The target is UPF0235 protein KBB46_03490 from the Patescibacteria group, possibly one domain of it: MRSPIEPTVIRVRVTSNAKRDGITEGKKGVLEISVKEPPEANRANVKVCQLIAEHFSVPRKNVMITKGSESRSKMILVYKR

The starting binder is a 69-residue minibinder: GDDEDEFERNMRRARRILERFAPRAEEIAKREDEATEDELDEVDREWDELVEEVNRRFRKAIEEAEEEE

In silico complex, binder last:
């Protein structure tokens, strides 16, 4: 028997222009994410979603950045199946 | 099949709820960009409260949809 899986929002903190891509879990479940891409580029948001999907072992379509903030902290939707 | 349709409906519900909270998230993010070291603890608390409220709303919306059957 499996429990239903539901969407969950998490807070992430993104560091752009990093030397390496990376993801670590910080305090209170906040994910600290580093990407090599610059902050304005759509590619940074794409990479962030890829790293989150890999972290939770879900398909990329299950991860959504909602309204894009230019700030480092963002809300990310993850639908775990 | 039916699982795919439920996924899409729940994703739409979740996006709708997130859009309602997006202005508050943007406001907190602006304060975070301007915060001094002393102010960061309160910014973190505001983020925690927002995330918890959004997730509570997701749970309620899904429970209500299941009960309409």
């Amino acid at each position: 028997m499996r429990s239903p899986i539901e969407p969950t929002v998490i807070r992430v903190r993104v560091t752009s222009n990093a030397k390496r891509d990376g993801i670590t879990e910080g305090k209170k479940g906040v994910l600290e994410i580093s990407v090599k891409e610059p902050p304005e580029a759509n590619r940074a948001n794409v990479k962030v979603c890829q790293l989150i999907a890999e972290h939770f072992s879900v398909p990329r379509k299950n991860v959504m950045i909602t309204k894009g903030s230019e700030s480092r902290s963002k809300m990310i939707l993850v639908y775990k199946r | 099949g039916d699982d795919e349709d439920e996924f899409e409906r729940n994703m739409r519900r979740a996006r709708r709820i997130l859009e309602r909270f997006a202005p508050r998230a943007e406001e907190i993010a602006k304060r975070e960009d301007e915060a001094t070291e002393d102010e960061l603890d309160e910014v973190d608390r505001e983020w925690d409260e927002l995330v918890e409220e959004v997730n509570r709303r997701f749970r309620k919306a899904i429970e209500e949809a299941e009960e309409e059957e």

The binder lays two helices across the target's β-strands, covering a hydrophobic patch of target residues Pro7, Val9, Met64, Met75, Leu77 and Tyr79. Charged target residues, including Arg11, Arg13 and Lys61, line the edges. All structures and binding effects here are computed rather than measured, and may be mistaken.

Each round changes the reference, meaning the best design so far. Substitutions always refer to the binder.

## Round 1: three aspartates

Q: Binder Asp3, Asp33 and Asp48 only graze the target's Arg81, Ser71 and Lys28, respectively. Is D3E with D33S and D48S a predicted improvement or a regression?

A: Neither; it performs on par, and the reference stays. Glu3 and Ser33 find no lasting partner, and Ser48 still just brushes target Lys28. These aspartates probably contribute little.

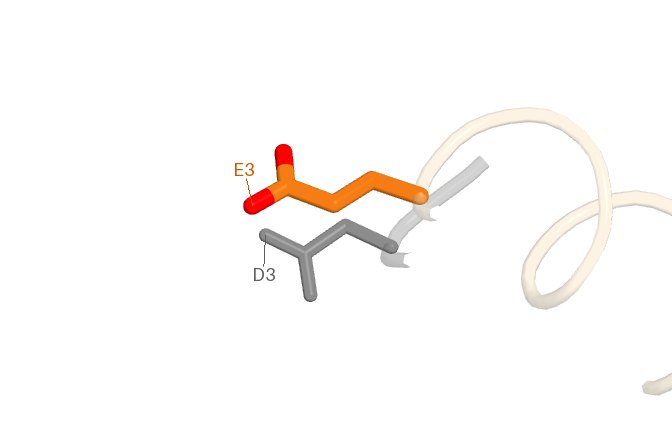
D3E has no target residue near enough to draw; in all close-ups, old side chains are gray, new ones orange and target residues blue. The close-ups each come from a single predicted structure, whose polar contacts are dashed; the text counts only contacts that most of the models share.

## Round 2: positions 11, 32 and 50

Q: Binder Met11 rests on target Met64, Leu77 and Tyr79, and Leu50 on target Met75. Binder Glu32 forms salt bridges with target Arg11 and Arg13 and a hydrogen bond to Ser73. Do M11I, E32Q and L50E together strengthen, weaken or preserve predicted binding?

A: They weaken it, by this estimate, and are dropped. Ile11 loses target Leu77, neutral Gln32 keeps the hydrogen bond but neither salt bridge, and Glu50 leaves target Met75. Lost charge pairing and lost hydrophobic cover could both matter.

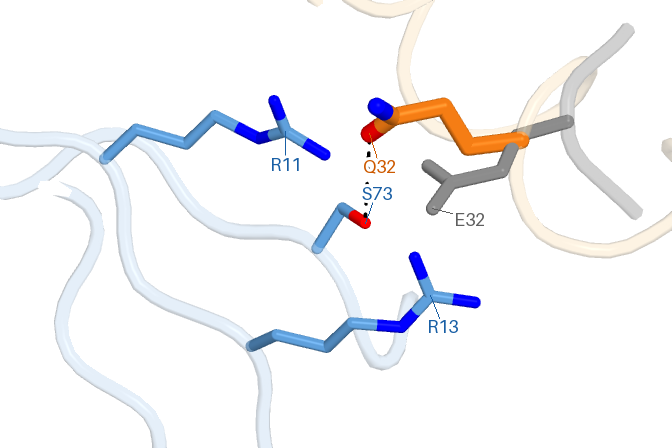
E32Q beside target Arg11, Arg13 and Ser73.

## Round 3: positions 7, 18 and 58

Q: Binder Phe7 touches target Lys61, Asn62, Tyr79 and Arg81; Leu18 touches Thr66 and Met75; Phe58 covers Pro7, Val9 and Leu77. Should F7W, L18F and F58W go into affinity maturation?

A: No; the set is predicted to undermine binding. Trp7 hydrogen-bonds to target Asn62 and Phe18 reaches more of the sheet, but Trp58 keeps only target Pro7, and binder Glu4 loses its salt bridge to target Lys61. The larger rings may keep the helices from seating well.

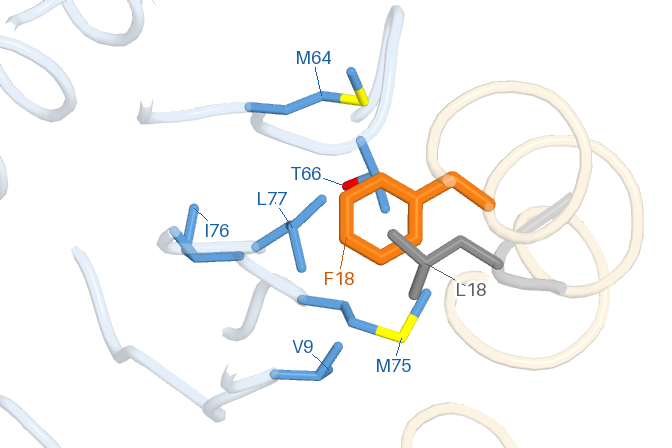
L18F among target Met64, Thr66, Met75, Ile76 and Leu77.

## Round 4: positions 29, 44 and 50

Q: Binder Ala29 skims target Ser71, Asp44 forms a salt bridge with target Arg11, and Leu50 lies against target Met75. Is predicted binding worse or better with A29D, D44K and L50F?

A: Much worse, so the reference stands. Asp29 makes only glancing contact and Phe50 still meets target Met75, while Lys44 has no partner. Putting a positive charge near the target's Arg11 is the likeliest cause, though it is not tested alone.

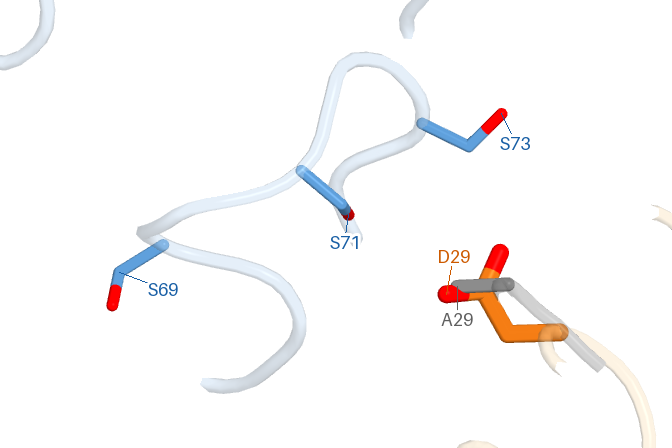
A29D near target Ser69, Ser71 and Ser73.

## Round 5: positions 29, 30 and 44

Q: Binder Ala29 and Lys30 hardly reach target Ser71, while Asp44 pairs with target Arg11. Imagine a version differing only by A29T, K30T and D44A. How would its predicted affinity compare?

A: It is lower than the reference's, and the version is discarded. The threonines add no firm contact, Ala44 cannot form a salt bridge, and binder Glu32 loses target Arg13. Removing the acid at 44 again looks costly.

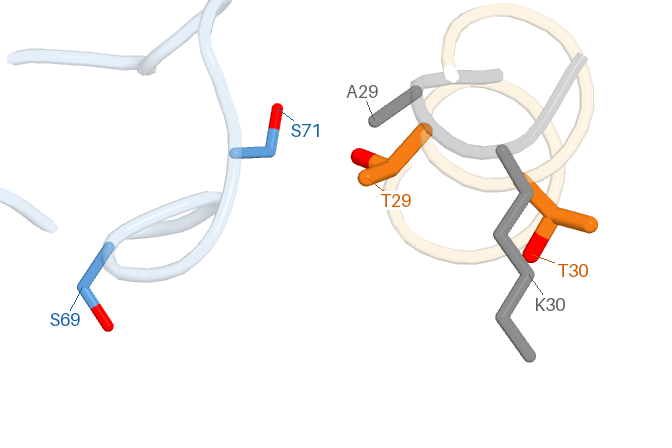
A29T and K30T near target Ser69 and Ser71.

## Round 6: positions 10, 15 and 63

Q: Binder Asn10 hydrogen-bonds to target Tyr79, Arg15 leans on target Met64, and Glu63 has no stable contact. Are N10I, R15F and E63A expected to leave the target bound more firmly?

A: No, just as firmly, and none is kept. Ile10 moves to target Pro7, Phe15 spreads over target Met64, Ile65, Thr66 and Leu77, and Ala63 stays free. The added packing may merely offset the lost hydrogen bond.

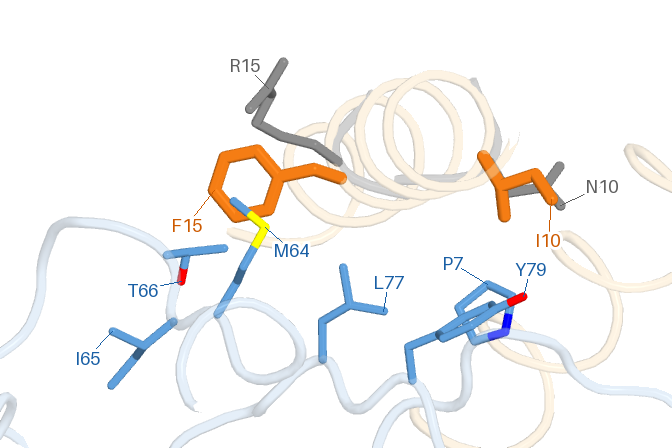
R15F and N10I with target Pro7, Met64, Ile65, Thr66, Leu77 and Tyr79.

## Round 7: positions 26, 29 and 69

Q: Binder Glu26 and Ala29 just brush target Ser69 and Ser71, respectively, and the terminal Glu69 holds nothing. Is E26D with A29V and E69Q a modelled improvement or a regression?

A: An improvement, and all three enter the new reference. Asp26 forms a salt bridge with target Lys67, which binder Ala25 now touches too. Val29 settles against target Gly68, whose lack of a side chain allows close approach. Gln69 stays free. The new grip on this edge probably outweighs binder Asn10 losing target Tyr79.

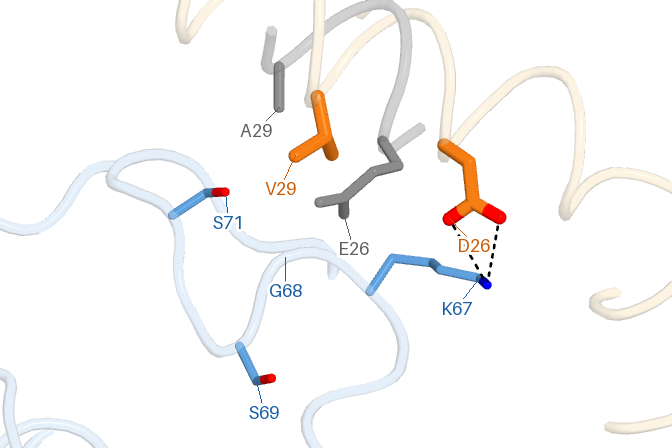
A29V and E26D beside target Lys67, Gly68, Ser69 and Ser71.

## Round 8: positions 18, 32 and 58

Q: Binder Leu18 now touches target Thr66; Glu32 holds Arg11 and Ser73; Phe58 spans Pro7, Thr8, Val9 and Leu77. What is the best estimate of how L18I, E32P and F58Y affect binding?

A: They weaken predicted binding greatly and are rejected. The binder shifts on the target. Ile18 gains neighbours, but Pro32 loses both partners and Tyr58 retains only target Pro7. Proline may distort the helix, and tyrosine's hydroxyl may suit the hydrophobic patch poorly.

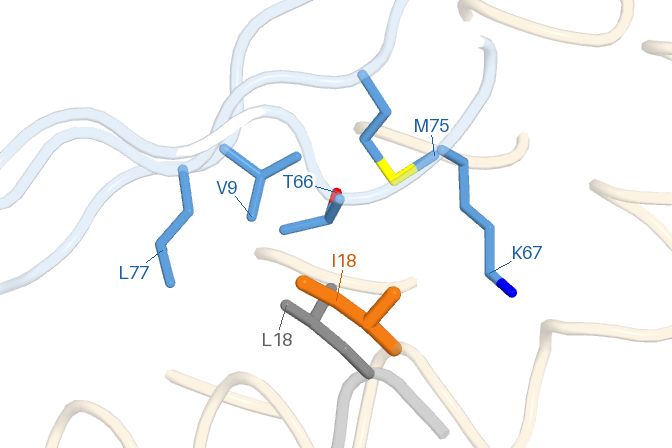
L18I among target Val9, Thr66, Lys67, Met75 and Leu77.

## Round 9: positions 7, 48 and 55

Q: Binder Phe7 sits against target Ile5 and Tyr79, and Asp48 against target Lys28. Binder Asn55 hydrogen-bonds to target Thr8 and the backbone of Val9. Should F7M, D48N and N55M be taken forward?

A: No; predicted binding drops sharply. Met7 keeps only target Tyr79, and Asn48 drifts from target Lys28. Met55 touches target Pro7 and Thr8, but its side chain cannot replace the amide's hydrogen bonds. Leaving the strand's backbone unpaired plausibly explains part of the drop.

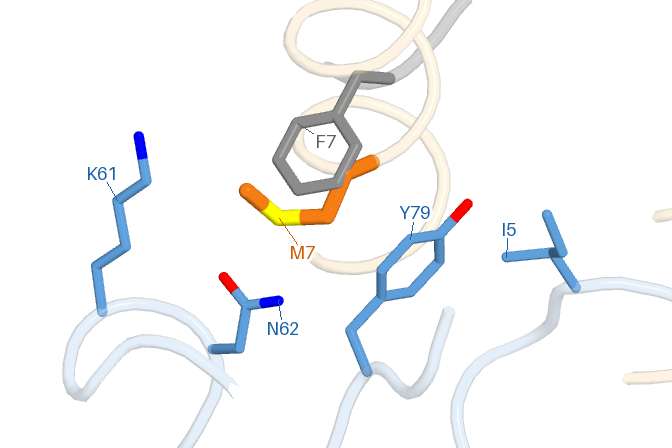
F7M near target Ile5, Lys61, Asn62 and Tyr79.

## Round 10: positions 14 and 48

Q: Binder Ala14 touches target Pro7, and Asp48 meets target Lys28 without a salt bridge. Is computed binding worse or better with A14V and D48E?

A: Better, and both join the reference. Val14 reaches target Leu77 as well as Pro7, while the longer Glu48 forms a salt bridge with target Lys28. Either or both could outweigh the contacts that binder Phe7 and Met11 give up.

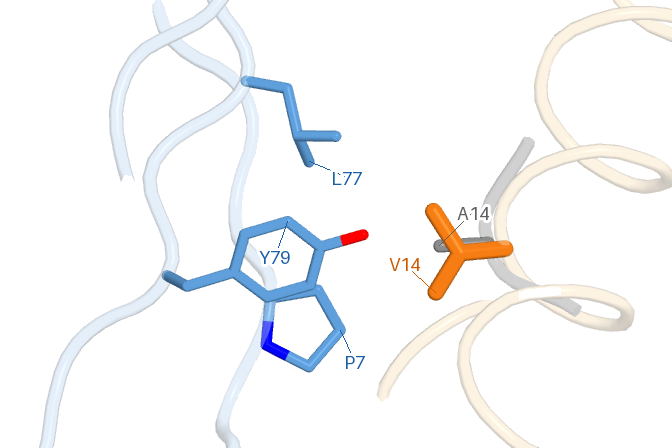
A14V with target Pro7, Leu77 and Tyr79.

## Round 11: positions 32 and 66

Q: Binder Glu32 pairs with target Arg11 and hydrogen-bonds to Ser73; binder Glu66 has no regular partner. How would a version with E32Y and E66D compare in predicted affinity?

A: It is far lower, so the reference is unchanged. Tyr32 hydrogen-bonds to target Arg13 and lies on Arg72 and Ser73, but the salt bridge is gone. Since Asp66 also touches nothing, the lost charge at 32 is the likely cause.

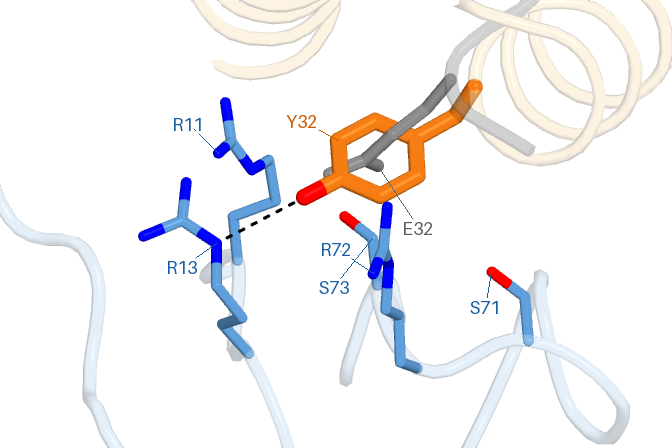
E32Y among target Arg11, Arg13, Ser71, Arg72 and Ser73.

## Round 12: positions 44, 48 and 51

Q: Binder Asp44 and Glu48 form salt bridges with target Arg11 and Lys28, respectively, and Val51 rests on target Val9. Do D44W, E48W and V51L hold the target more firmly in the prediction?

A: No, much less firmly, and they are set aside. Trp44 lies against target Arg11 and Arg13, Trp48 against Lys28, and Leu51 reaches Val9, Ile10, Arg11 and Met75. The extra packing apparently cannot replace two salt bridges.

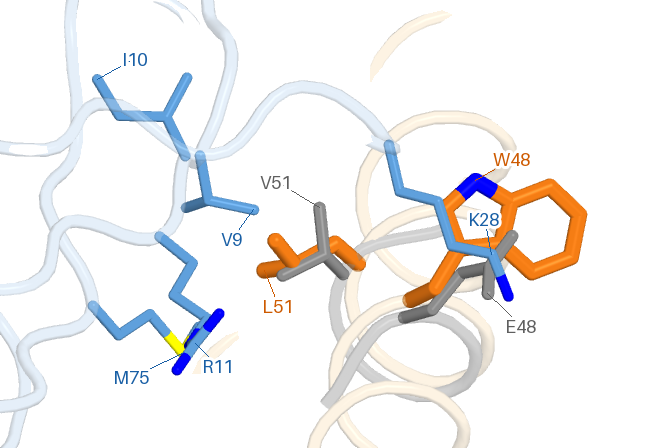
V51L and E48W with target Val9, Ile10, Arg11, Lys28 and Met75.

## Round 13: positions 32, 51 and 66

Q: Binder Glu32 engages target Arg11 and Ser73, Val51 touches target Val9, and Glu66 is free. Is E32Y with V51F and E66S a predicted improvement or a regression?

A: A large regression, so nothing is kept. Tyr32 lies on target Arg72 and Ser73 with no salt bridge, Phe51 meets target Val9, Ile10, Arg11 and Met75, and Ser66 stays free. E32Y accompanied a similar drop in round 11, so Phe51 itself cannot be judged.

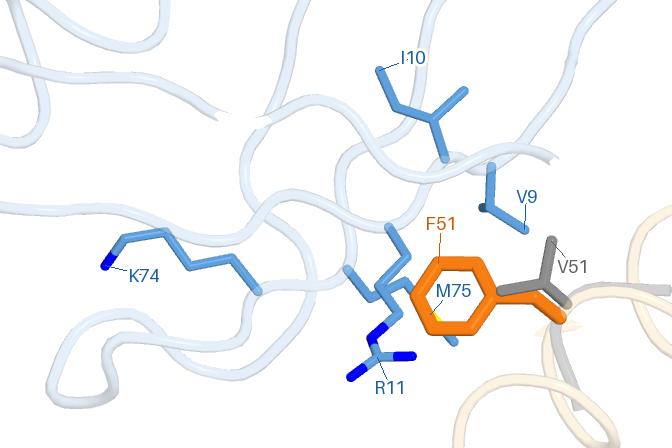
V51F among target Val9, Ile10, Arg11, Lys74 and Met75.

## Round 14: positions 10, 51 and 54

Q: Binder Asn10 now lacks a stable partner, while Val51 and Val54 both touch target Val9. Do N10I, V51I and V54I strengthen, weaken or preserve predicted binding?

A: They strengthen it, by this estimate, and the variant becomes the reference. Ile10 finds target Ile5. Ile51 and Ile54 keep target Val9 and extend to Met75, with Ile51 also reaching Ile10 of the target. Binder Glu4 gains a salt bridge to target Arg81. Slightly larger side chains probably fill the interface while the acids stay in place, though no single substitution can be credited.

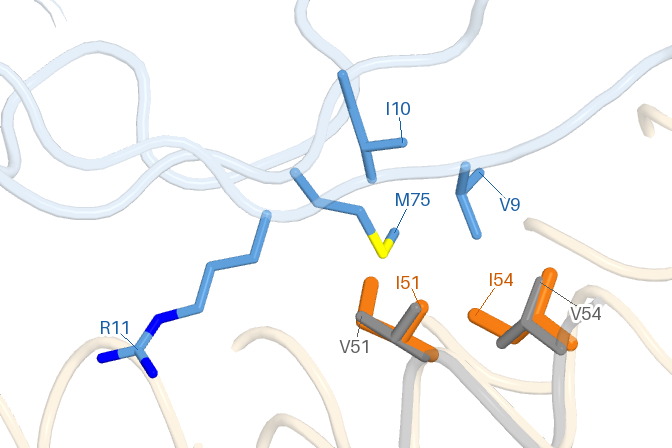
V51I and V54I over target Val9, Ile10, Arg11 and Met75.

## Round 15: positions 42 and 62

Q: Binder Glu42 makes no lasting contact, and Ile62 rests on target Pro7. Should E42Q and I62V go into affinity maturation?

A: They are optional; predicted binding seems unaffected, and the reference stays. Gln42 remains free and Val62 still reaches target Pro7, so the smaller side chain appears sufficient.

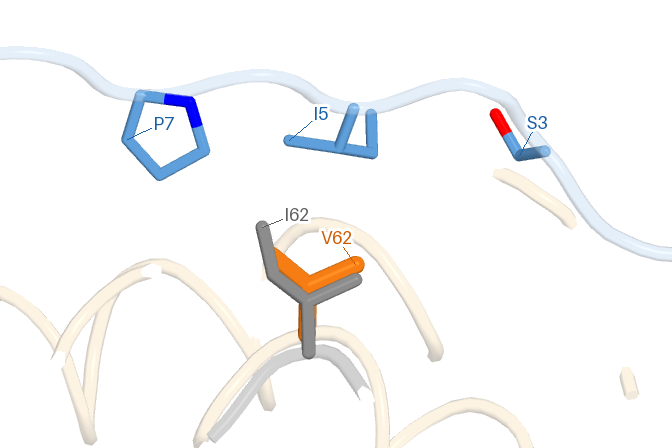
I62V near target Ser3, Ile5 and Pro7.

## Round 16: positions 3 and 6

Q: Neither binder Asp3 nor Glu6 holds the target steadily. Is modelled binding worse or better with D3P and E6I?

A: Neither; it is about the same, and they are not adopted. Pro3 and Ile6 gain no partner. Binder Glu4 loses target Arg81 and Met11 loses target Ile5, suggesting that these peripheral contacts matter little.

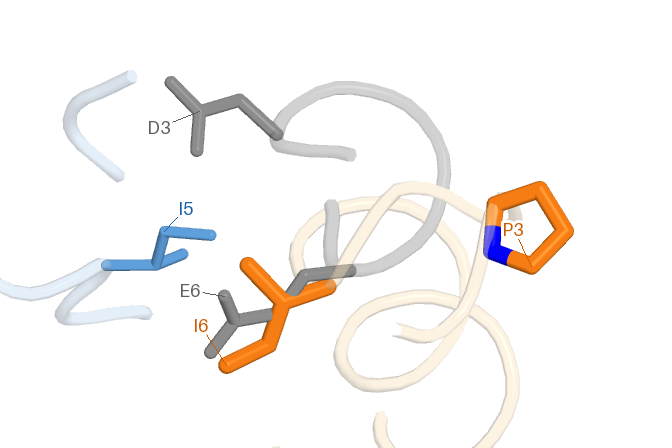
D3P and E6I near target Ile5, with the old binder overlaid on the new pose.

## What the predictions favor

The best design overall comes from round 14 and carries N10I, A14V, E26D, A29V, D48E, V51I, V54I and E69Q. It is predicted to bind far better than the start, with a confidently modelled interface: GDDEDEFERIMRRVRRILERFAPRADEIVKREDEATEDELDEVDREWEELIEEINRRFRKAIEEAEEEQ

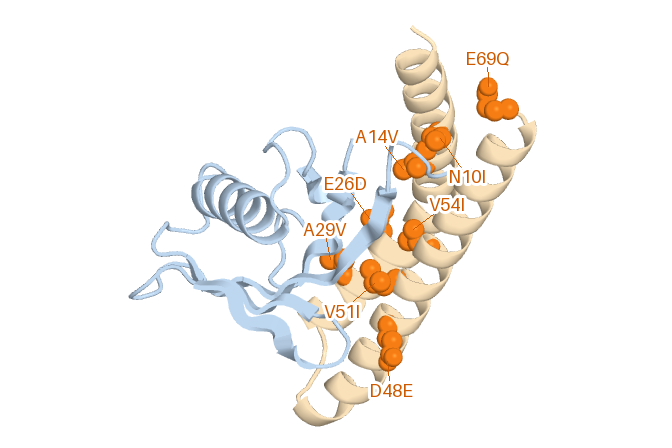
The final complex, with the target pale blue, the binder pale orange and side chains that differ from the start as orange spheres.

The predictions favor close hydrophobic cover of the target's strands. Binder Ile51 and Ile54 lie over target Val9 and Met75, while Val14 and Phe58 cover target Pro7 and Leu77. Binder Phe7, Ile10 and Met11 gather around target Ile5, and Trp47 rests on target Arg11, Ser73 and Met75. Modest enlargements, such as alanine to valine or valine to isoleucine, feature in every predicted gain.

Around this core, the predictions favor acids facing the target's positive charges: binder Glu32 and Asp44 at Arg11, Asp26 at Lys67 and Glu48 at Lys28. They also favor the amide of binder Asn55, which hydrogen-bonds to target Thr8 and the Val9 backbone.

The changes to avoid, with the caveat that each came with others, are removing the acid at binder position 32 or 44, putting methionine at 55, and replacing Phe58 with tryptophan or tyrosine. Extra packing does not appear to make up for lost salt bridges to the target's Arg11.